Q: What chemical problem does this site pose for a nanobody?

A: The target, a pyridoxamine 5'-phosphate oxidase family protein from an unclassified Streptomyces, offers nonpolar helix and strand surfaces alongside intermingled acids and bases. A binder has to cover the greasy parts while accommodating both kinds of charge. All structures and binding effects here are computed, not measured.

Q: Here is the target: MGERVNVEGLLLTTRCLRLLATARVGRIVHTHHALPAALPVPFCLDADFTVVVRTSAESRLAGAIDRAVVAFQADEVDPAERSGWSVVVTGRATAVTDPAEHRRLSRTGPCSWRASCHDIFFRIEPELITGSELGARRVLHDARRMS

And the starting nanobody: QVQLQESGGGLVMTGGSLRLSCAVSGRTSSIAFIAWFRQAPGKEREFVSGMRWRSGRTYSADSVKDRFTISRDKTKNTVYLQMNSLKPEDTAVYYCAASRLSILQFYELPEAYDYWGQGTQVTVSS

Predicted structure:
Amino acid sequence: MGERVNVEGLLLTTRCLRLLATARVGRIVHTHHALPAALPVPFCLDADFTVVVRTSAESRLAGAIDRAVVAFQADEVDPAERSGWSVVVTGRATAVTDPAEHRRLSRTGPCSWRASCHDIFFRIEPELITGSELGARRVLHDARRMS
Amino acid sequence: QVQLQESGGGLVMTGGSLRLSCAVSGRTSSIAFIAWFRQAPGKEREFVSGMRWRSGRTYSADSVKDRFTISRDKTKNTVYLQMNSLKPEDTAVYYCAASRLSILQFYELPEAYDYWGQGTQVTVSS
């Protein structure tokens, strides 16, 4: 993901976004009193591939991350198959203040378990995406297919 | 689906100015980035200037950043390229392109763009 600007790098970034789209919970990593802090949050990718996270209005996260650059991470690990992935999105988080957008996200966005108007949504516009895959079993090449 | 239609091209004298327009229609809520590319005869398409759809942050190629400005009219869903101090080497077909992806550092790659207009010719004469 830190490769030069080329088609291979674009394809890897696109794969990271596809992997993110399969998950519903991730972590925001931010600075709290000069120390790193991580908080699990429900999320989704919006239609423009921005990361939308949901938190309660009473969460201290809201005051800590608004207009700040944060890292957002999601993963999925299958210990039985020794496989998985991890993706990190770095970008500026901004609160969703448009009431029409808030209503839309309340209906179709991340984890609407408690349809509450007290929830706050933050949007993270990706500035850097990095990712890794563990134990890529799909790469097993079978030369015997030639027989 | 997103449709892009360029207009405003034409013939202009060296040192002149021209403003290109790109009318954007369809599912504009899925657009993350929009840009102008150009292609001179016998050359590859090259990035000119682009804009993040949501934030409005702009990017321009070094060769044009002091002379060309990208802007947007949200009420008309129209993107503009203001071209000043035009030179003969600016002669090209100019294309509007849009991507659904937040393209990051890949905004100069034509492969990153999902939708393309038909192009408008700009000719700069001496």
């Amino acid at each position: 993901m830190g490769e030069r600007v080329n088609v291979e790098g674009l394809l890897l970034t696109t794969r990271c976004l596809r992997l993110l789209a399969t998950a519903r919970v991730g972590r925001i990593v931010h600075t709290h009193h000069a120390l790193p802090a991580a908080l699990p949050v429900p999320f989704c990718l919006d239609a423009d591939f921005t990361v939308v996270v949901r938190t309660s209005a009473e969460s201290r996260l809201a005051g800590a991350i608004d207009r700040a650059v944060v890292a957002f991470q999601a993963d999925e690990v299958d210990p039985a198959e020794r496989s998985g992935w991890s993706v990190v999105v770095t970008g500026r988080a901004t609160a969703v203040t448009d009431p029409a957008e808030h209503r839309r996200l309340s209906r179709t966005g991340p984890c609407s378990w408690r349809a509450s108007c007290h929830d706050i949504f933050f949007r993270i516009e990706p500035e850097l995406i990095t990712g890794s895959e563990l134990g890529a079993r799909r790469v097993l090449h079978d030369a015997r297919r030639m027989s | 689906q997103v449709q892009l239609q360029e207009s405003g091209g034409g013939l202009v004298m060296t040192g002149g100015s021209l403003r290109l327009s790109c009318a954007v229609s369809g599912r504009t809520s899925s657009i993350a980035f929009i840009a102008w590319f150009r292609q001179a005869p016998g050359k590859e398409r090259e990035f000119v200037s682009g804009m993040r759809w949501r934030s409005g942050r702009t990017y321009s190629a070094d060769s044009v950043k002091d002379r060309f400005t990208i802007s947007r009219d949200k009420t008309k869903n129209t993107v503009y390229l203001q071209m000043n101090s035009l030179k003969p080497e600016d002669t090209a077909v100019y294309y509007c392109a849009a991507s659904r992806l937040s393209i990051l550092q890949f905004y100069e790659l034509p492969e990153a763009y999902d939708y393309w207009g038909q192009g408008t010719q700009v000719t700069v004469s001496s």

Numbering runs sequentially along each chain, with no antibody scheme. Would the binder mutation S30T hurt how it sticks?

A: No, it is predicted to have no real effect. Serine and threonine at this CDR1 position both only graze target A47 and D48. The starting design stays.

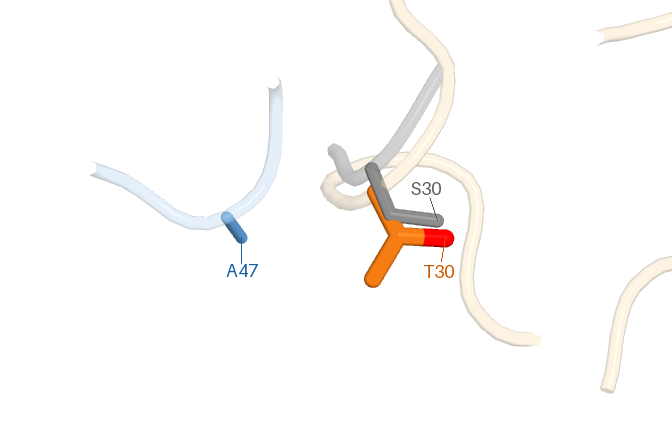
S30T beside target A47, with the old side chain gray, the new one orange and the target blue. Throughout, dashed lines are the polar contacts of just the one model drawn; some don't hold up in repeat predictions, and the text doesn't count them.

Q: How does predicted affinity change with S29Y/S102V/F106I?

A: It falls sharply. In the starting CDR3, S102 hydrogen-bonds to the backbone of target P126, and F106 lies against target V5, G9, L10 and T13; CDR1's S29 is peripheral. The variant cannot be placed reliably. Losing the hydroxyl or the ring may matter, but neither loss is isolated.

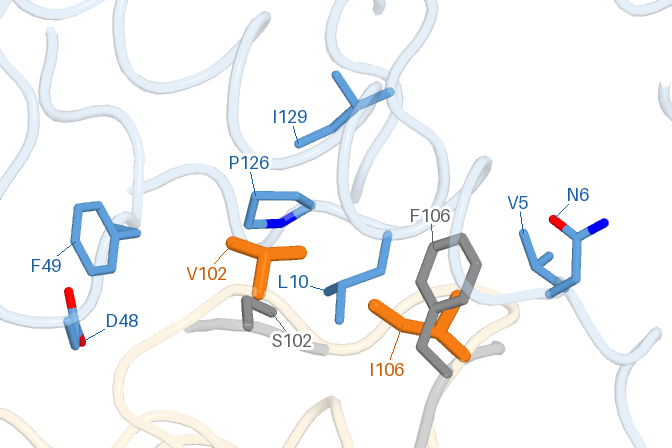
F106I and S102V, with target residues including V5, L10 and P126.

Q: Does L101I/I103M/L104K make it bind better?

A: Yes, predicted binding goes up, making this the best design so far. In CDR3, I103 had no steady contact, whereas M103 nestles against target T13, P126, E127, L128 and I129. Binder position 104 gives up its contacts with target P126, E127 and I129, while I101 keeps target F49. Binder S102 stops packing against target P126 and gains a hydrogen bond to target E125. Flexible methionine may suit this surface, though the mutations share the credit and all carry forward.

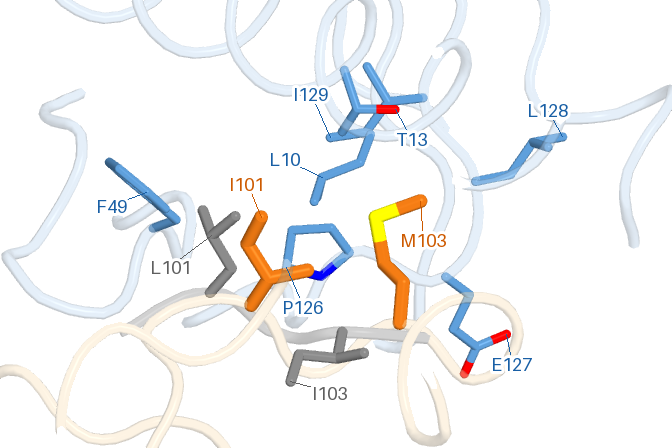
I103M and L101I near target T13, F49 and P126 to I129, with the old binder laid onto the new pose.

Q: Is binding stronger or weaker with R27P/A32W/R100H added?

A: Much weaker, by prediction. CDR1's R27 and A32 only brushed target A47 and D48 respectively, while CDR3's R100 rested on target F49. No dependable arrangement emerges for the variant, so the cause stays open.

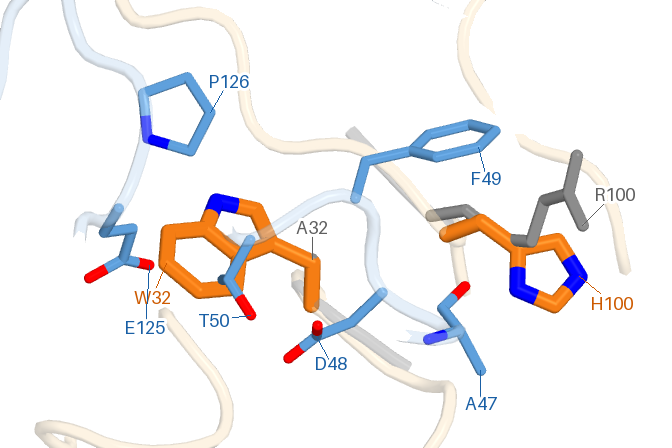
R100H and A32W laid onto the earlier design's pose, near target A47, D48 and F49.

Q: With R52Y/L109R/A112Y, does the binder become less sticky?

A: Yes, far less in the prediction. CDR2's R52 formed a salt bridge with target E125. In CDR3, L109 covered target N6, V7 and L10, and A112 also met that leucine. The new contacts are uncertain, but removing a charge pair and pushing charge and bulk onto a largely nonpolar patch could each contribute.

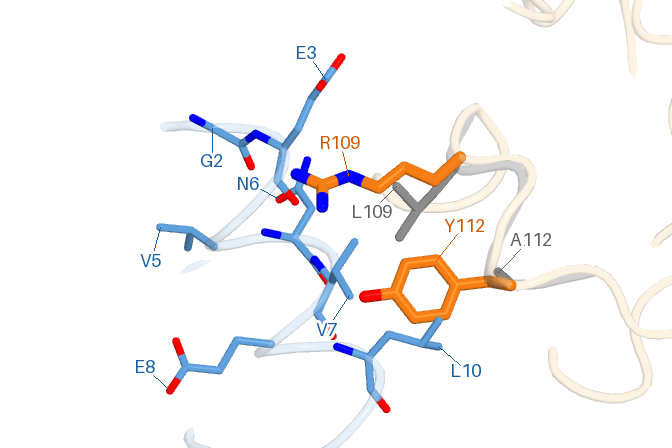
A112Y and L109R laid onto the earlier design's pose, near target N6, V7 and L10.

Q: What is the expected outcome of M103L?

A: Probably unchanged binding, so methionine stays. Leucine keeps target P126, E127 and I129 but loses T13 and L128. Binder I101 picks up target L17, and binder S102 loses its bond to target E125. Either nonpolar side chain seems to serve.

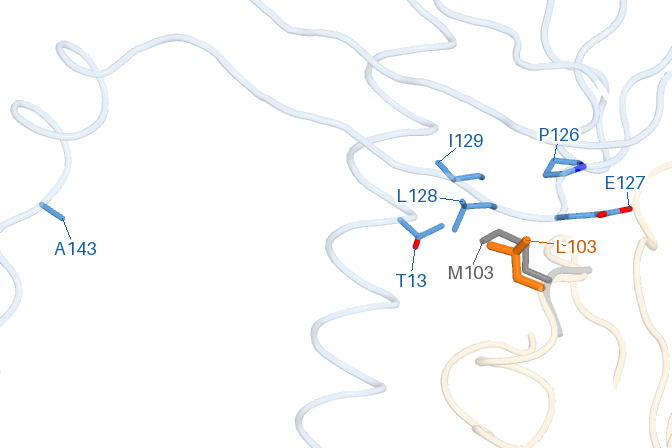
M103L with target T13, P126 to I129 and A143.

Q: Would R54W hurt binding?

A: Yes, it is predicted to hurt badly. CDR2's R54 forms salt bridges with target D46 and D48 and leans on target R123, despite like charges there and at target R104. Tryptophan cannot pair with acids that way, which may be why no convincing complex appears.

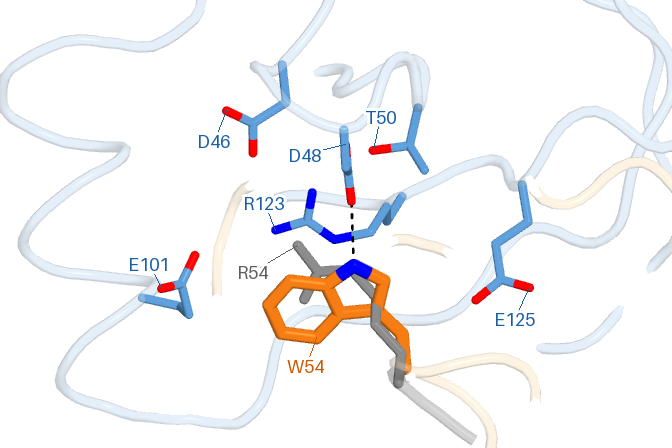
R54W among target residues including D46, D48 and R123.

Q: Describe the change in predicted affinity from R27P/I31T/R54Q.

A: It drops steeply. Binder Q54 merely skims target D48, with the salt bridges gone, and CDR1's P27 and T31 hold no steady contact. Binder S102 also loses its bond to target E125, and binder M103 loses target E127. The missing arginine at 54 is a plausible cause, though not isolated here.

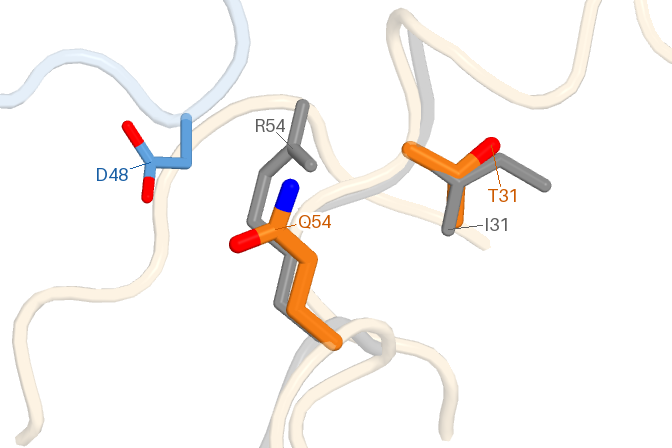
R54Q and I31T near target D48, with the old binder laid onto the new pose.

Q: Does R54I improve binding?

A: No, predicted binding is much worse. Isoleucine offers target D46 and D48 neither charge nor hydrogen bonds, and the variant has no trustworthy placement. Tryptophan's bulk was therefore probably not its only problem.

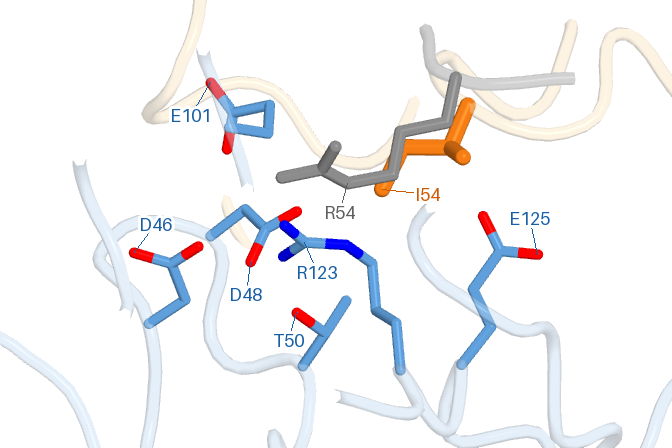
R54I with target residues including D46, D48 and R123.

Q: Stronger or weaker for R100M?

A: Far weaker, as modelled. Methionine still sits against target F49, as arginine did. The bond from binder S102 to target E125 disappears, but M103L lost that without penalty, so the contacts do not explain this drop.

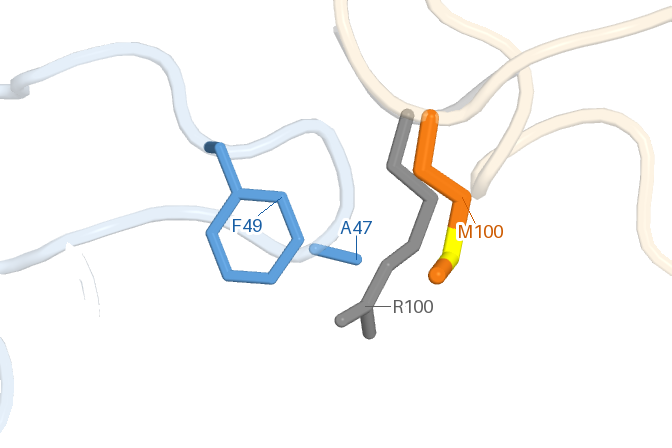
R100M beside target A47 and F49.

Q: Is the R54N/R100S/A112G variant less sticky?

A: Yes, it is predicted to be much less sticky. It shortens the side chains that met target D46 and D48, F49, and L10, respectively, and its binding geometry is unresolved. Replacing either arginine alone was already costly, so both losses may count.

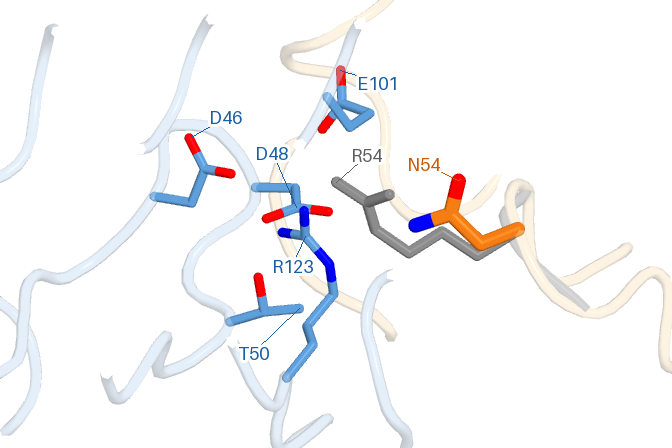
R54N laid onto the earlier design's pose, near target D46, D48 and R123.

Q: What is expected from S30D/I101V/E111Y?

A: Probably greatly diminished binding. Binder S30 touched target A47, binder I101 met target F49, and CDR3's E111 lightly brushed target V7 and L10. Aspartate might repel target D48, and valine might reach less well, but without a reliable structure these are guesses.

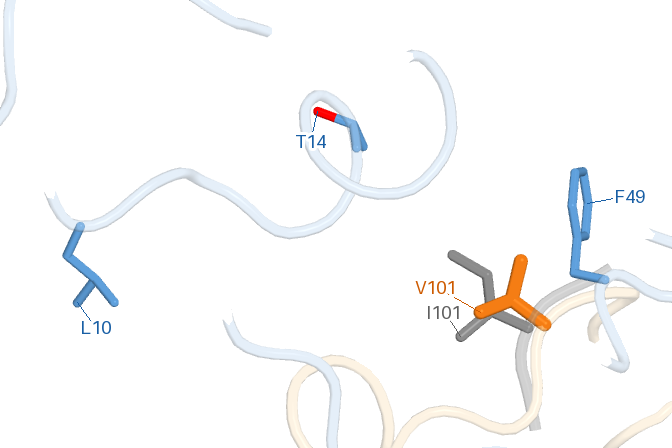
I101V with target L10, T14 and F49.

Q: Would R54K hurt the binder's grip?

A: Yes, severely, according to the prediction. Lysine keeps the salt bridge to target D48 and the contact with target R123, but loses target D46. Binder S102 also loses its bond to target E125. Charge alone seems insufficient: arginine's broad guanidinium group may be what spans both aspartates.

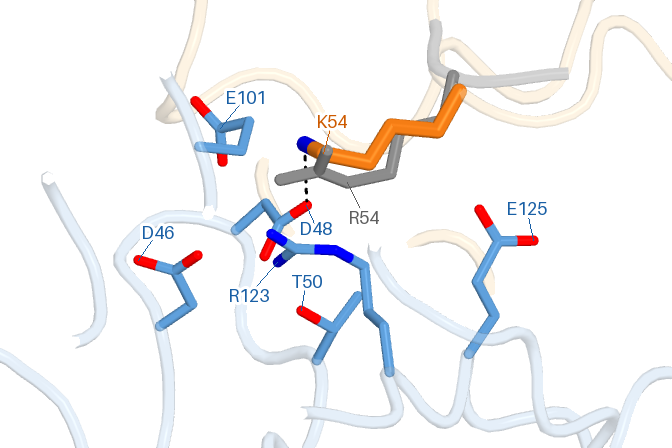
R54K near target D46, D48 and R123.

Q: What happens to predicted affinity with L109I?

A: It holds steady, and leucine stays. Isoleucine only grazes target N6, where leucine covered N6, V7 and L10, and binder S102 again lets go of target E125. Close packing at binder position 109 appears dispensable.

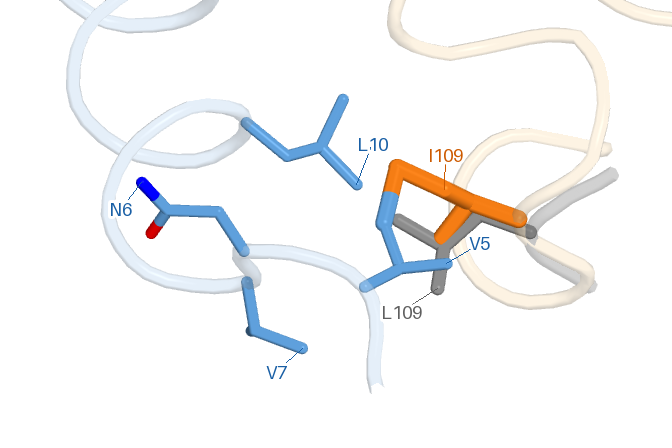
L109I beside target V5, N6, V7 and L10.

Q: Does S29D/I101V/A112V bind better?

A: No, it is computed to bind far worse. Binder S29 lay at the edge of target A47 and D48, where an acid could be unwelcome. The valines alter side chains that met target F49 and L10. No credible complex is available to separate these effects.

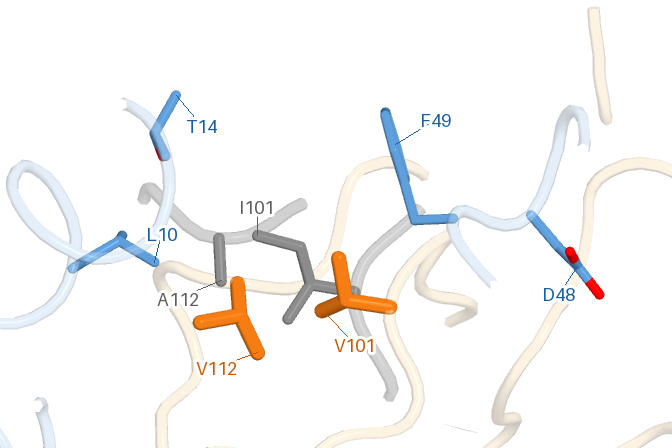
I101V and A112V with target L10, T14, D48 and F49.

Q: Which word fits binding with S29R, stronger or weaker?

A: Stronger, in the prediction, and this becomes the best design so far. Serine hardly reached target A47 and D48, whereas arginine lies against target R104. Arginines can stack despite their like charges, so the added contact may outweigh the repulsion.

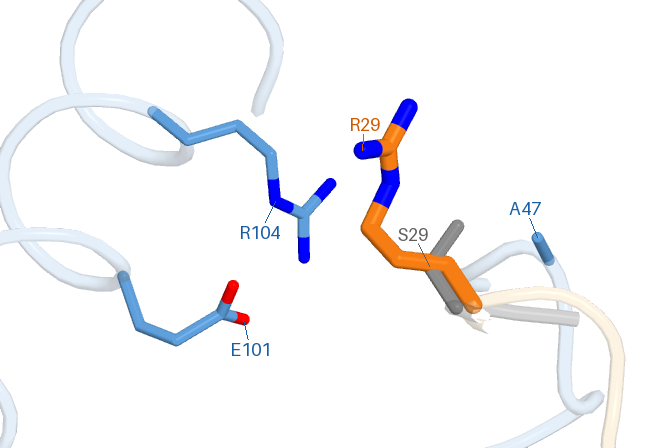
S29R with target A47, E101 and R104.

Q: Does adding S30K/R54E/Q105V make that design less sticky?

A: Yes, a large loss is predicted. R54E puts an acid where the binder faced target D46 and D48, which probably repels them. CDR3's Q105 hydrogen-bonded to the backbone of target A143 and touched target S147; valine's side chain cannot make that bond. Binder S30 was marginal. The variant's own contacts cannot be assigned with confidence.

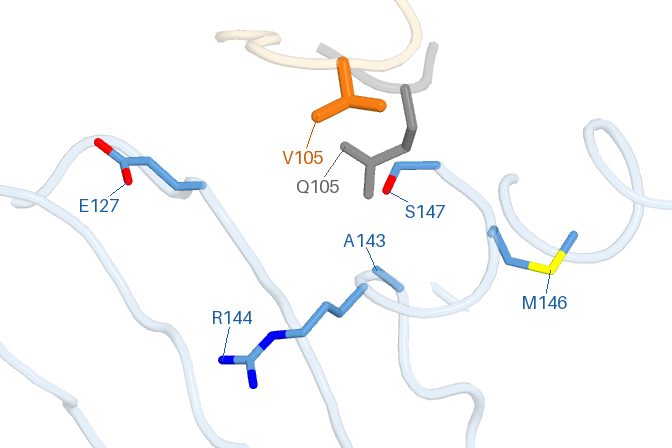
Q105V laid onto the earlier design's pose, near target A143 and S147.

Q: What is the expected binding outcome of R29K/R100K/I101F?

A: Probably much diminished binding. Binder K29 stops packing against target R104, though it stays near that charge, and gains a salt bridge to target E101. Binder K100 keeps target F49. Binder F101 presses on target L10, T13 and L17, where isoleucine only skimmed L10, T14 and F49, and binder R52 adds packing against target E125. These mostly favorable-looking contacts do not account for the loss.

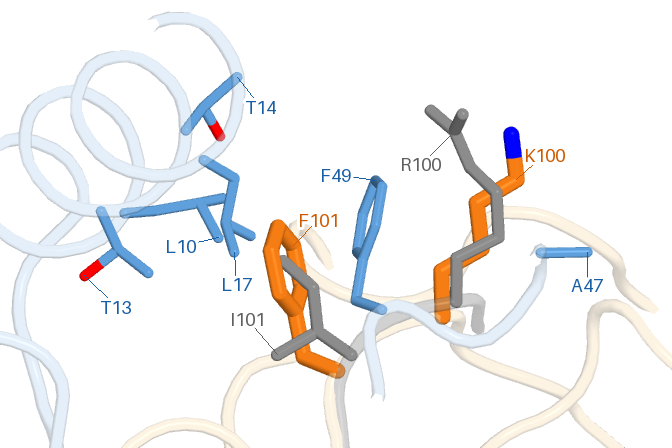
I101F and R100K with target residues including L10, T13, L17 and F49.

Q: Which design is best overall?

A: The one carrying S29R/L101I/I103M/L104K. It is predicted to bind far better than the start, with moderate confidence in its modelled interface.

Its sequence is: QVQLQESGGGLVMTGGSLRLSCAVSGRTRSIAFIAWFRQAPGKEREFVSGMRWRSGRTYSADSVKDRFTISRDKTKNTVYLQMNSLKPEDTAVYYCAASRISMKQFYELPEAYDYWGQGTQVTVSS

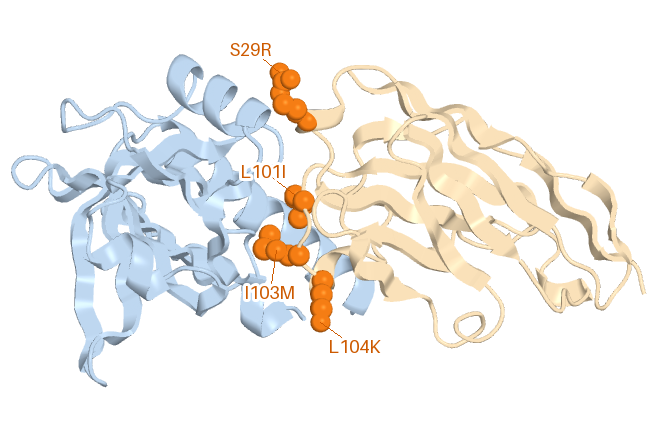
The final complex, with the target pale blue, the binder pale orange and side chains that differ from the start as orange spheres.

Q: What does this target want from a binder?

A: Most clearly, the predictions favor arginine at binder position 54, bridging target D46 and D48. Single mutations also support arginine at 100, against target F49, and at 29, against target R104.

They favor a nonpolar CDR3 face too, with methionine or leucine at 103 along target P126 to I129. Binder F106, L109 and A112 cover the helix around target L10, and 109 tolerates isoleucine. Binder R52 pairs with target E125, and binder Q105 bonds to the backbone of target A143. Positions 52, 105, 106 and 112 change only in combinations, so their individual importance is less certain.

The predictions argue against replacing binder R54, even with lysine, and more tentatively against acids at 29 or 30. They also warn against choosing by contacts alone, since a variant can gain contacts and still lose predicted affinity.